Antibody recognition of a charged surface on pyridoxamine 5'-phosphate oxidase

The chemical problem at this site was one of mixed charge. The target was pyridoxamine 5'-phosphate oxidase from Actinomycetes, an enzyme of vitamin B6 metabolism, and the surface in question set arginines and glutamates close to small, nearly featureless serine and alanine residues. A binder had to satisfy the charges without crowding like against like, and still find enough surface to pack on. The binder was an antibody Fv, a heavy and a light variable domain. All structures and outcomes below were computed, not measured: they are a model's estimates of how well the two partners fit together. Residues are numbered sequentially along each chain.

Target sequence: MTSDHPHPAEQDPTSALADTARAIIDANRYLALGTADRTGSPWTTPVFFAHHEYRDFLWISAPGAAHSRNIAERAEVSAVVFDSGVAPGTGQAVYMAASAAEETDLDRWLALYPGAPERGGRTFPAEQVRPPAPYRLYRARVTQHWTLCPRDPGTACAPHGLAGDHRVRVAPI

Starting antibody, heavy and light chains: VH: QVQLVQSGAEVKKPGASVKVSCKASGYTFTDYNMHWVRQAPGQGLEYMGWINPDNGNTNYAQKFQGRVTMTRDTSISTVYMEVRRLRSDDTAVYYCATPPRYLGVWGQGTLVTVSS VL: DIVMTQSPSSLSASVGDRVTITCRASQNIIVNLHWYQHEPGKAPKLLIYAVFFLKGGVTSRFSGSGSGTDFTLTISTLQPEDFATYYCLQSRSYVFTFGGGTKVDIK

This is the structural model for those sequences.
């Protein structure tokens, strides 16, 4: 490309993908959380989430749950947010790698759960998410987001020239 | 509320053994591994190993294999750490520590002095 | 064993300074990295766990960053109570290892 044809800012694929990722996260109430025990045995479970700036994801779980026990031993997790109700071939998802742990700074983080009221989640007072109560607050700090590169079925994507489905790294949201 | 209380300071001769206790309170003793860490004078923190108090399983850092034994007595919520064949460079403050948050609660420390 | 290399080994700074301490792992530990503050005569104190999580009661002047092999502890505005030795700890392997420590002296 010559210097006389600057790249239009509104067509930046990374910015458009960040917008798509935000829309997917905002439209859904649950994420699928991937954890593993110390031997690498995987476990996947849905959690109702809230988030702060698409980077910090919050949920409530018992510390004895399988995913909570895994997180206590091994902080790396994966997460996916997607709408399973869309037509085949039109699916999109946000894939995330994150560090997860029980969050004990309830003054800072608890008020963000369960997010906007129209999502329908339950609020928890602080005494219900600390000992001796049966629940805890958990937080995942995302280290990387991905989404599927948009393309017409059966054709190569415009930005990368790839004909198959592929994940693309999303710039910091 | 969670508290780890260790046994008192010990003075030992080279070649002897020492057994340090760590009594836990304020949580379910068998829920979390108990870890041991030491610090020799003028040195950094040195990780020694852990015991699972529920089943007694242990893992020791390679440096301590064959010289260190960890045991527990669940009836009194207590872990024991024994170092055998003591040397002068085993002089250190020995700490027990437990999760839930990656060694979030520590005992007060036990000074073990090894001198002739 | 996973070797944790901490730098610098010591530093001097004034109250109000921004201080950074780094820790490098000999293997990928992903996000299994924790930070401790230690004063002579006291037990070590957990500051940050799993890279990004501030222990309850710890001032928000402390923050952590990194993943993989390279990690940073930041003190945004150094206070007189912050002079101590700081250690990183990896928990990726069954046997944990500490970094060599960083002594922070206030000028």
């Amino acid at each position: 490309m010559t210097s006389d044809h600057p790249h239009p800012a509104e067509q930046d694929p990374t910015s458009a993908l960040a917008d798509t990722a935000r829309a997917i996260i905002d439209a859904n109430r649950y994420l699928a959380l991937g954890t593993a025990d110390r031997t690498g045995s995987p476990w996947t479970t849905p959690v109702f989430f809230a988030h702060h700036e698409y980077r910090d994801f919050l949920w409530i779980s018992a510390p004895g749950a399988a995913h909570s026990r895994n997180i206590a031993e091994r902080a790396e997790v994966s997460a996916v947010v997607f709408d399973s109700g869309v037509a085949p071939g039109t699916g999109q998802a946000v894939y995330m790698a994150a560090s997860a742990a029980e969050e004990t700074d309830l003054d800072r983080w608890l008020a963000l759960y369960p997010g906007a009221p129209e999502r329908g989640g339950r609020t928890f007072p602080a005494e219900q998410v600390r000992p001796p109560a049966p629940y805890r607050l958990y937080r995942a700090r995302v280290t990387q987001h991905w989404t599927l590169c948009p393309r017409d079925p059966g054709t190569a994507c415009a930005p990368h020239g790839l004909a198959g489905d592929h994940r693309v790294r999303v710039a910091p949201i | 509320q969670v508290q780890l209380v260790q046994s008192g300071a010990e003075v030992k001769k080279p070649g002897a053994s020492v057994k340090v206790s760590c009594k836990a309170s304020g949580y379910t003793f068998t829920d979390y591994n108990m870890h041991w860490v030491r610090q020799a004078p003028g040195q950094g923190l040195e990780y020694m190993g852990w015991i699972n108090p529920d089943n007694g399983n242990t893992n020791y850092a390679q440096k301590f294999q064959g010289r260190v034994t960890m045991t527990r007595d669940t009836s009194i919520s207590t872990v024991y750490m024994e170092v055998r064949r003591l040397r002068s460079d085993d002089t250190a403050v020995y700490y027990c520590a437990t999760p839930p948050r990656y060694l979030g609660v520590w005992g007060q420390g036990t000074l073990v002095t090894v001198s002739s | 064993d996973i070797v944790m290399t901490q730098s610098p080994s010591s530093l001097s700074a004034s109250v109000g300074d921004r201080v950074t301490i780094t820790c490098r792992a000999s293997q990928n530990i992903i996000v299994n990295l924790h930070w401790y503050q230690h004063e002579p005569g006291k037990a070590p104190k957990l500051l940050i766990y799993a890279v990004f999580f501030l222990k309850g009661g710890v001032t928000s002047r402390f923050s952590g960053s990194g993943s993989g092999t390279d990690f940073t502890l930041t003190i945004s505005t150094l206070q007189p109570e912050d002079f101590a030795t700081y250690y990183c700890l990896q928990s990726r392997s069954y046997v944990f290892t500490f970094g060599g420590g960083t002594k922070v002296d206030i000028k």

In the starting model the light chain did most of the work. Its Ile30, Val31 and Asn32 lay near the target's Glu76, Phe52 and Phe53 covered the strand around the target's Ser99, and the third loop met the target's Arg38. The heavy chain contributed Arg101 and Tyr102 from its third loop.

1. The first candidate carried heavy R101H/light V31I/light F52Y. Heavy Arg101, in CDR-H3, had packed against the target's Thr104. Light Val31, in CDR-L1, had lain against Ala75, Glu76 and Ser99, and light Phe52, in CDR-L2, had packed on Ser99, Arg141 and Thr143 while its backbone hydrogen-bonded to Arg139. Together the swaps were predicted to disfavor complex formation strongly, and the starting design stood. The model gave no reliable placement for the new side chains, so the contacts cannot say which swap did the harm.

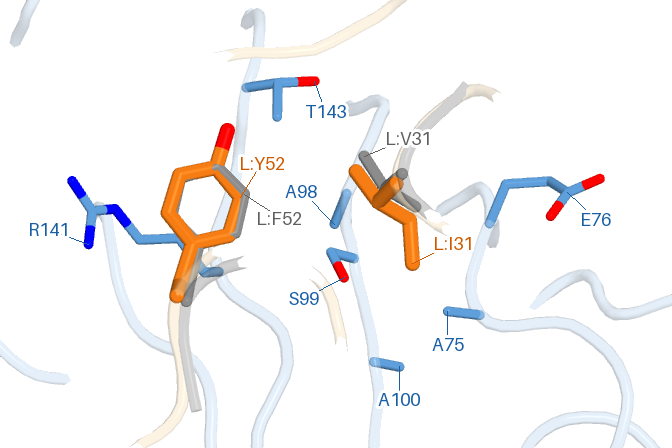
Close-up of light V31I and F52Y laid onto the earlier design's pose, with old side chains gray, new ones orange, and the target's Ala75, Glu76, Ala98, Ser99, Ala100, Arg141 and Thr143 blue. Only one of the repeated predictions is pictured each time, with dashes for its possible hydrogen bonds; the discussion ignores those that don't recur across predictions.

2. The next candidate was heavy Y102M/light S93G. Heavy Tyr102, in CDR-H3, had used its side chain to hydrogen-bond to the backbone of the target's Ile71 and Ala72; light Ser93, in CDR-L3, had made a backbone hydrogen bond to Arg38. This candidate was modelled to associate far less readily than the best design so far, and it was not carried forward. Again no trustworthy pose emerged. Methionine cannot replace tyrosine's hydroxyl as a hydrogen-bonding group, which may have contributed, but the two swaps were not separated.

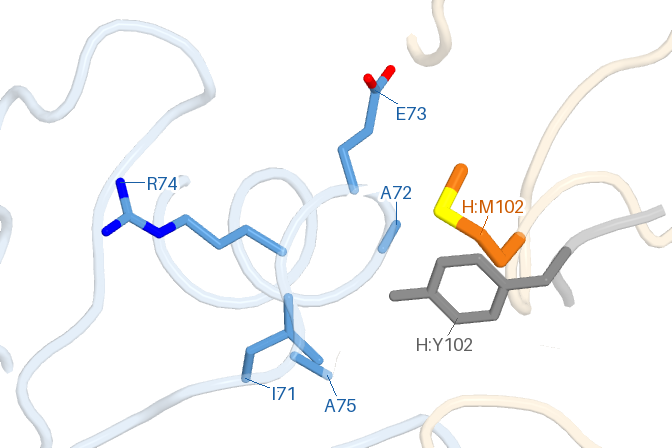
Close-up of heavy Y102M with the target's Ile71, Ala72, Glu73, Arg74 and Ala75.

3. Light N32E was then tried alone. Asn32, in CDR-L1, had hydrogen-bonded through its side chain to the backbone of the target's Ala75 and to Glu76. With glutamate there, contact with the target was expected to weaken, and the swap was dropped. The new Glu32 packed on Arg74 and hydrogen-bonded to the backbone of Ala75 and Glu76, but it also brought a negative charge close to that of Glu76, a likely cost. Light Arg92 gained a salt bridge with Glu76, evidently not enough to compensate.

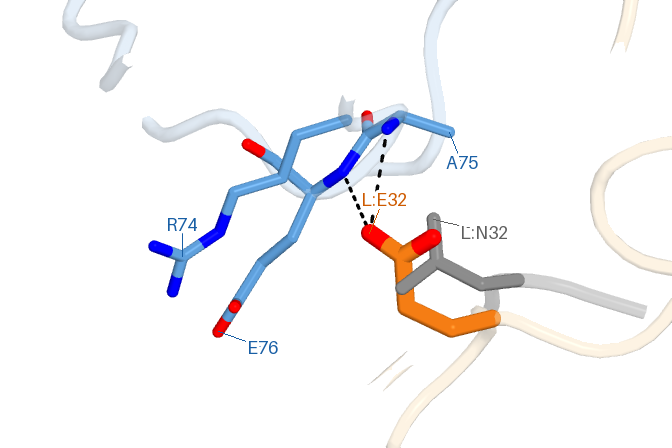
Close-up of light N32E with the target's Arg74, Ala75 and Glu76.

4. Light I30R/light V31L changed two neighbors in CDR-L1. Ile30 had packed on the target's Glu76, and Val31 on Ala75, Glu76 and Ser99. The pair was predicted to disfavor complex formation by a wide margin, so the starting design remained the best. The model could not place either new side chain with confidence, and the contacts leave the loss unexplained, even though an arginine near Glu76 might look attractive on charge alone.

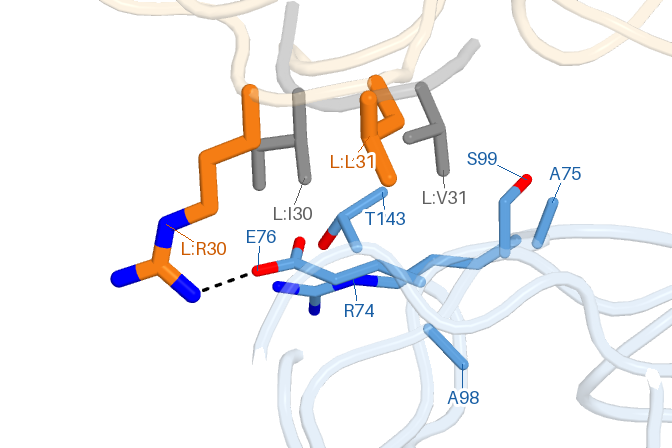
Close-up of light V31L and I30R with the target's Arg74, Ala75, Glu76, Ala98, Ser99 and Thr143.

5. Light V31F put a large aromatic ring at the same CDR-L1 position, where valine had touched the target's Ala75, Glu76 and Ser99. This candidate was modelled to associate more readily than the best design so far, and it became the new best. Phe31 packed on Glu76, Ala98, Ser99 and Thr143, while light Tyr49 gained hydrogen bonds to Thr104. Since this was a single swap, the predicted gain belongs to it; the larger nonpolar side chain probably covered more of the strand surface.

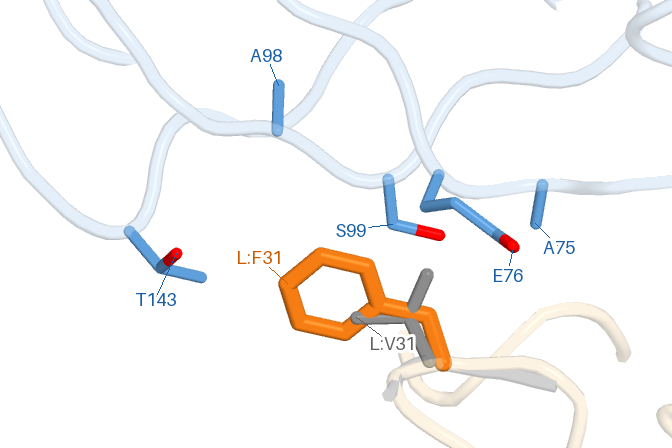
Close-up of light V31F with the target's Ala75, Glu76, Ala98, Ser99 and Thr143.

6. Light N32E was repeated, now beside Phe31. Asn32 still hydrogen-bonded to the backbone of the target's Ala75 and to Glu76. Contact with the target was again expected to weaken, and asparagine was retained. Glu32 packed on Arg74 and Ala75 and hydrogen-bonded to the backbone of Ala75 and Glu76. Those contacts look favorable and do not themselves explain the result, though a negative charge beside Glu76 remains a plausible burden.

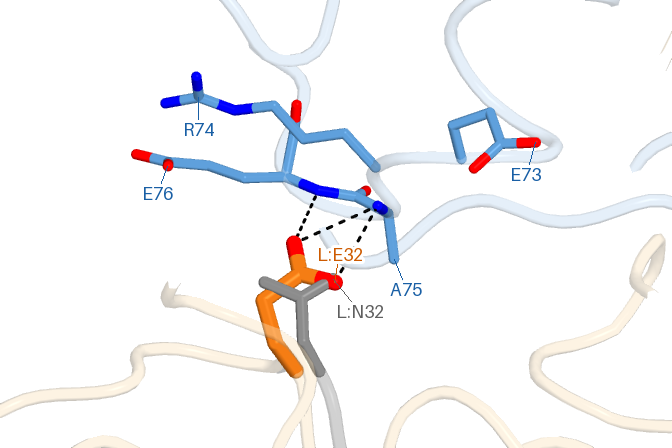
Close-up of light N32E, beside Phe31, with the target's Glu73, Arg74, Ala75 and Glu76.

7. Light S93G/light Y94V altered CDR-L3. Ser93 had come only marginally near the target's Arg38, whereas Tyr94 had packed on it. The pair was predicted to disfavor complex formation strongly, and neither swap was kept. Gly93 gained a backbone hydrogen bond to Arg38, but Val94 had little contact with that residue, and light Arg92 lost its own backbone hydrogen bond there. These modest changes do not account for so large a predicted loss.

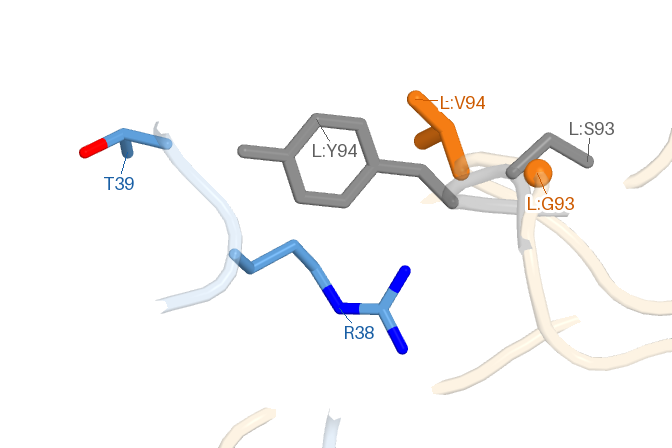
Close-up of light Y94V and S93G with the target's Arg38 and Thr39.

8. Heavy Y102F/light N32E/light Y94V came next. Heavy Tyr102 had hydrogen-bonded to the backbone of the target's Ile71 and packed on Ala72; light Asn32 and Tyr94 had kept their contacts with Ala75 and Glu76, and with Arg38. The candidate was modelled to associate more readily than the best design so far, and all three swaps were carried forward. Heavy Phe102 now packed on Ala72, Glu73, Arg74 and Ala75, and heavy Asn33 gained hydrogen bonds to Glu73. Glu32 again sat close to Glu76, and Val94 scarcely met Arg38. The broader aromatic packing may have helped, but the gain cannot be assigned to any one swap.

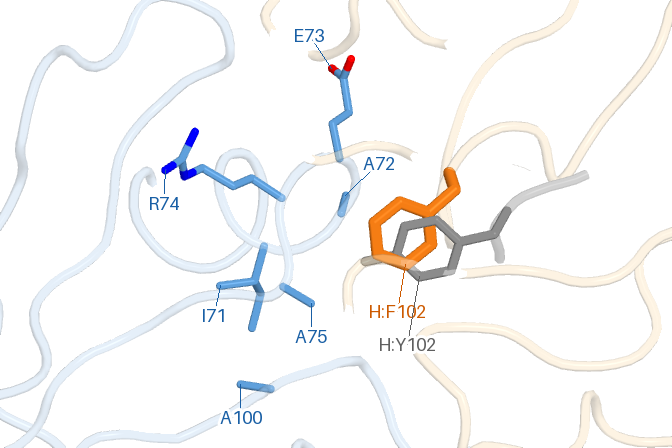
Close-up of heavy Y102F with the target's Ile71, Ala72, Glu73, Arg74, Ala75 and Ala100.

9. Light R92Y/light F96V returned to CDR-L3. Arg92 had formed a salt bridge with the target's Glu76, despite lying close to Arg74, and Phe96 had packed on Arg38. Contact with the target was expected to weaken, and both original residues stayed. Tyr92 made only a backbone hydrogen bond to Arg74, and Val96 had little hold on Arg38. Losing the positive charge opposite Glu76 is a likely part of the cost, though the swaps were made together.

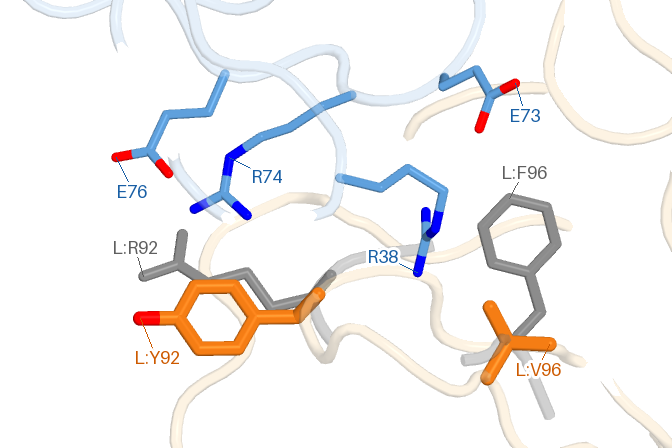
Close-up of light R92Y and F96V with the target's Arg38, Glu73, Arg74 and Glu76.

10. Heavy R101G/light L54F removed one long side chain and enlarged another. Heavy Arg101 had formed a salt bridge with the target's Glu102 and packed on Thr104; light Leu54, in CDR-L2, had hardly met Thr104. The pair was predicted to favor complex formation, and this candidate became the best design so far. Gly101 made no lasting contact, while Phe54 hydrogen-bonded to Thr104 through its backbone. Heavy Val2 now packed on Pro131 and heavy Asp31 on Pro63, but heavy Asn33 lost its hydrogen bonds to Glu73. The contacts do not reveal which swap mattered.

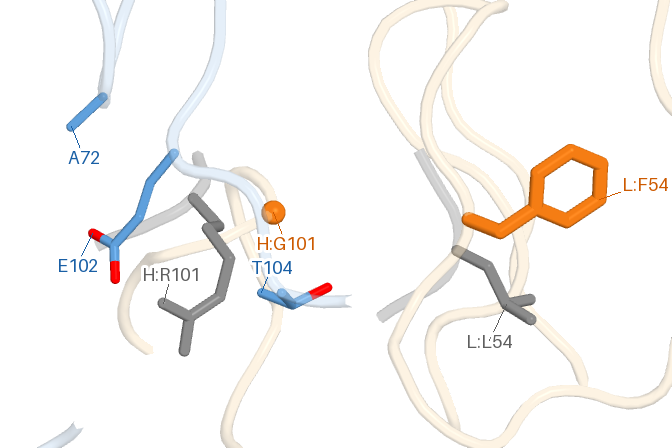
Close-up of heavy R101G and light L54F with the target's Ala72, Glu102 and Thr104.

11. Light F31R replaced the CDR-L1 phenylalanine, which had packed on the target's Ser99 and Thr143. The candidate was modelled to associate about as readily as the best design so far, which was left unchanged. Arg31 still packed on Thr143, perhaps because its long side chain offered enough reach, although light Phe96 lost its packing on Arg38.

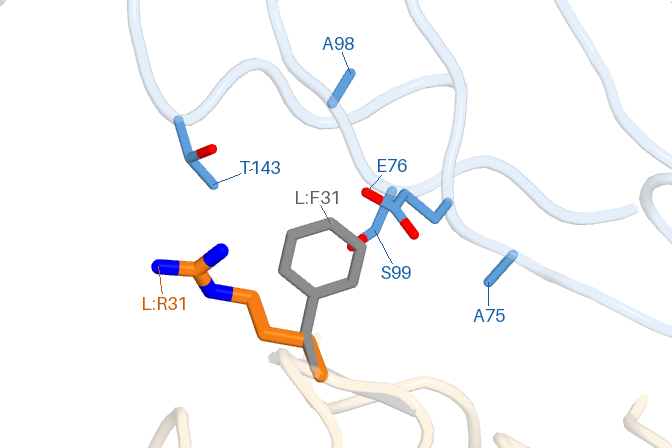
Close-up of light F31R with the target's Ala75, Glu76, Ala98, Ser99 and Thr143.

12. Light E32N/light S93G/light V94L followed. Glu32 had packed on the target's Arg74 and Ala75 and hydrogen-bonded to the backbone of Ala75 and Glu76; Ser93 and Val94 had each made a backbone hydrogen bond to Arg38. Contact with the target was expected to persist about unchanged, and the swaps were not adopted. Asn32 hydrogen-bonded to the backbone of Ala75 and to Glu76, both backbone bonds to Arg38 survived, and Leu94 also packed on Arg38. The similar contacts fit the similar prediction.

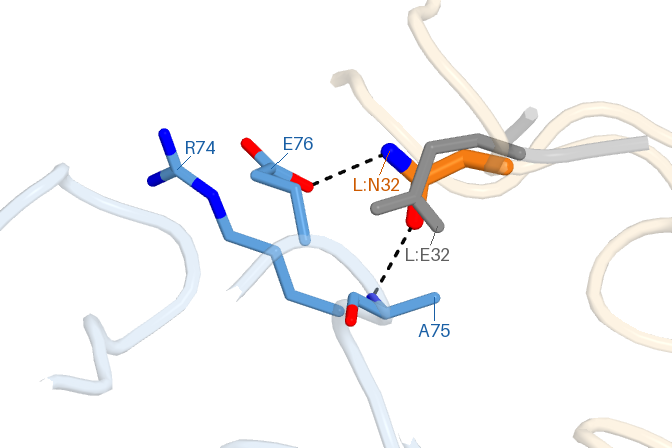
Close-up of light E32N with the target's Arg74, Ala75 and Glu76.

13. Heavy N52R/light E32S touched both chains. Heavy Asn52, in CDR-H2, had hydrogen-bonded to the target's Arg69, and light Glu32 had held Arg74, Ala75 and Glu76 as before. The pair was predicted to leave complex formation about unaffected, and the best design so far stood. Heavy Arg52 packed on Arg69 despite the like charge, while heavy Asp54 gained a salt bridge with Arg69 that may have offset the repulsion. Light Ser32 kept only slight contact with Ala75.

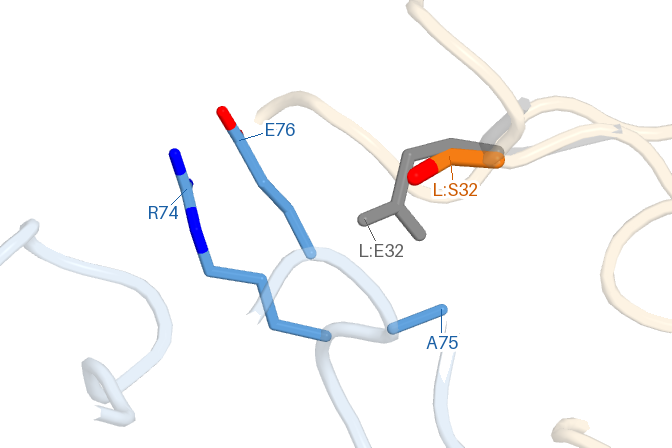
Close-up of light E32S with the target's Arg74, Ala75 and Glu76.

14. Heavy T30A/heavy Y32H/light F52Y changed CDR-H1 and CDR-L2. Heavy Thr30 had made a backbone hydrogen bond to the target's Arg69, and heavy Tyr32 had packed on Pro63 and hydrogen-bonded to Glu102. Light Phe52 had packed on Ser99, Arg141 and Thr143, with a backbone hydrogen bond to Arg139. The candidate was modelled to associate less readily than the best design so far and was not kept. Ala30 and Tyr52 preserved the listed contacts, but His32 only grazed Pro63 and Arg69. The lost tyrosine contacts are the likeliest visible cause, though the swaps were not tested apart.

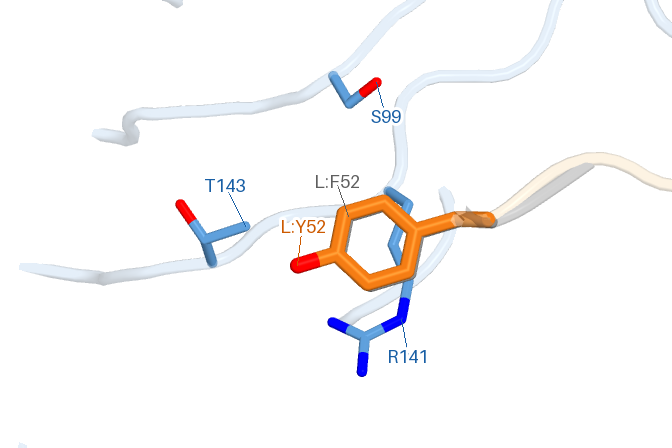
Close-up of light F52Y with the target's Ser99, Arg141 and Thr143.

The overall best was therefore the candidate of trial 10, carrying heavy R101G/heavy Y102F/light V31F/light N32E/light L54F/light Y94V. It was predicted to bind far better than the starting antibody.

Best design, heavy and light chains: VH: QVQLVQSGAEVKKPGASVKVSCKASGYTFTDYNMHWVRQAPGQGLEYMGWINPDNGNTNYAQKFQGRVTMTRDTSISTVYMEVRRLRSDDTAVYYCATPPGFLGVWGQGTLVTVSS VL: DIVMTQSPSSLSASVGDRVTITCRASQNIIFELHWYQHEPGKAPKLLIYAVFFFKGGVTSRFSGSGSGTDFTLTISTLQPEDFATYYCLQSRSVVFTFGGGTKVDIK

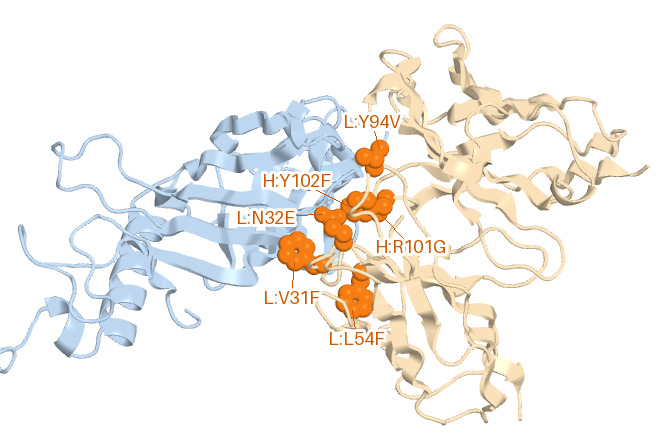
The whole final complex, with the target pale blue, the binder pale orange, and the side chains that differ from the start shown as orange spheres.

For this target, the predictions favor a large side chain at light position 31, reaching Ser99 and Thr143. Phenylalanine improved on valine by itself, and arginine then matched it; isoleucine and leucine appeared only in poor combinations. They also favor an aromatic residue at heavy position 102, against the stretch from Ala72 to Ala75, although phenylalanine and methionine there were never tested alone. Light Arg92 is worth keeping as a positive partner for Glu76, and heavy Tyr32 as an aromatic, hydrogen-bonding contact with Pro63 and Glu102, with the caution that both were judged from combined swaps. Light Phe52 is best left alone, since tyrosine there occurred only in losing candidates, even when its contacts survived.

Other positions were more forgiving. At light position 32, glutamate was unfavorable alone in two early settings, yet later exchanges to asparagine or serine, made alongside other swaps, changed little. Light position 94 accepted valine or leucine in some combinations, and heavy position 101 accepted glycine despite the loss of a salt bridge. What the predictions advise against is trusting charge alone, as with arginine at light position 30, stripping away the contacts of light Arg92 and Phe96 together, or counting contacts as proof of a better binder.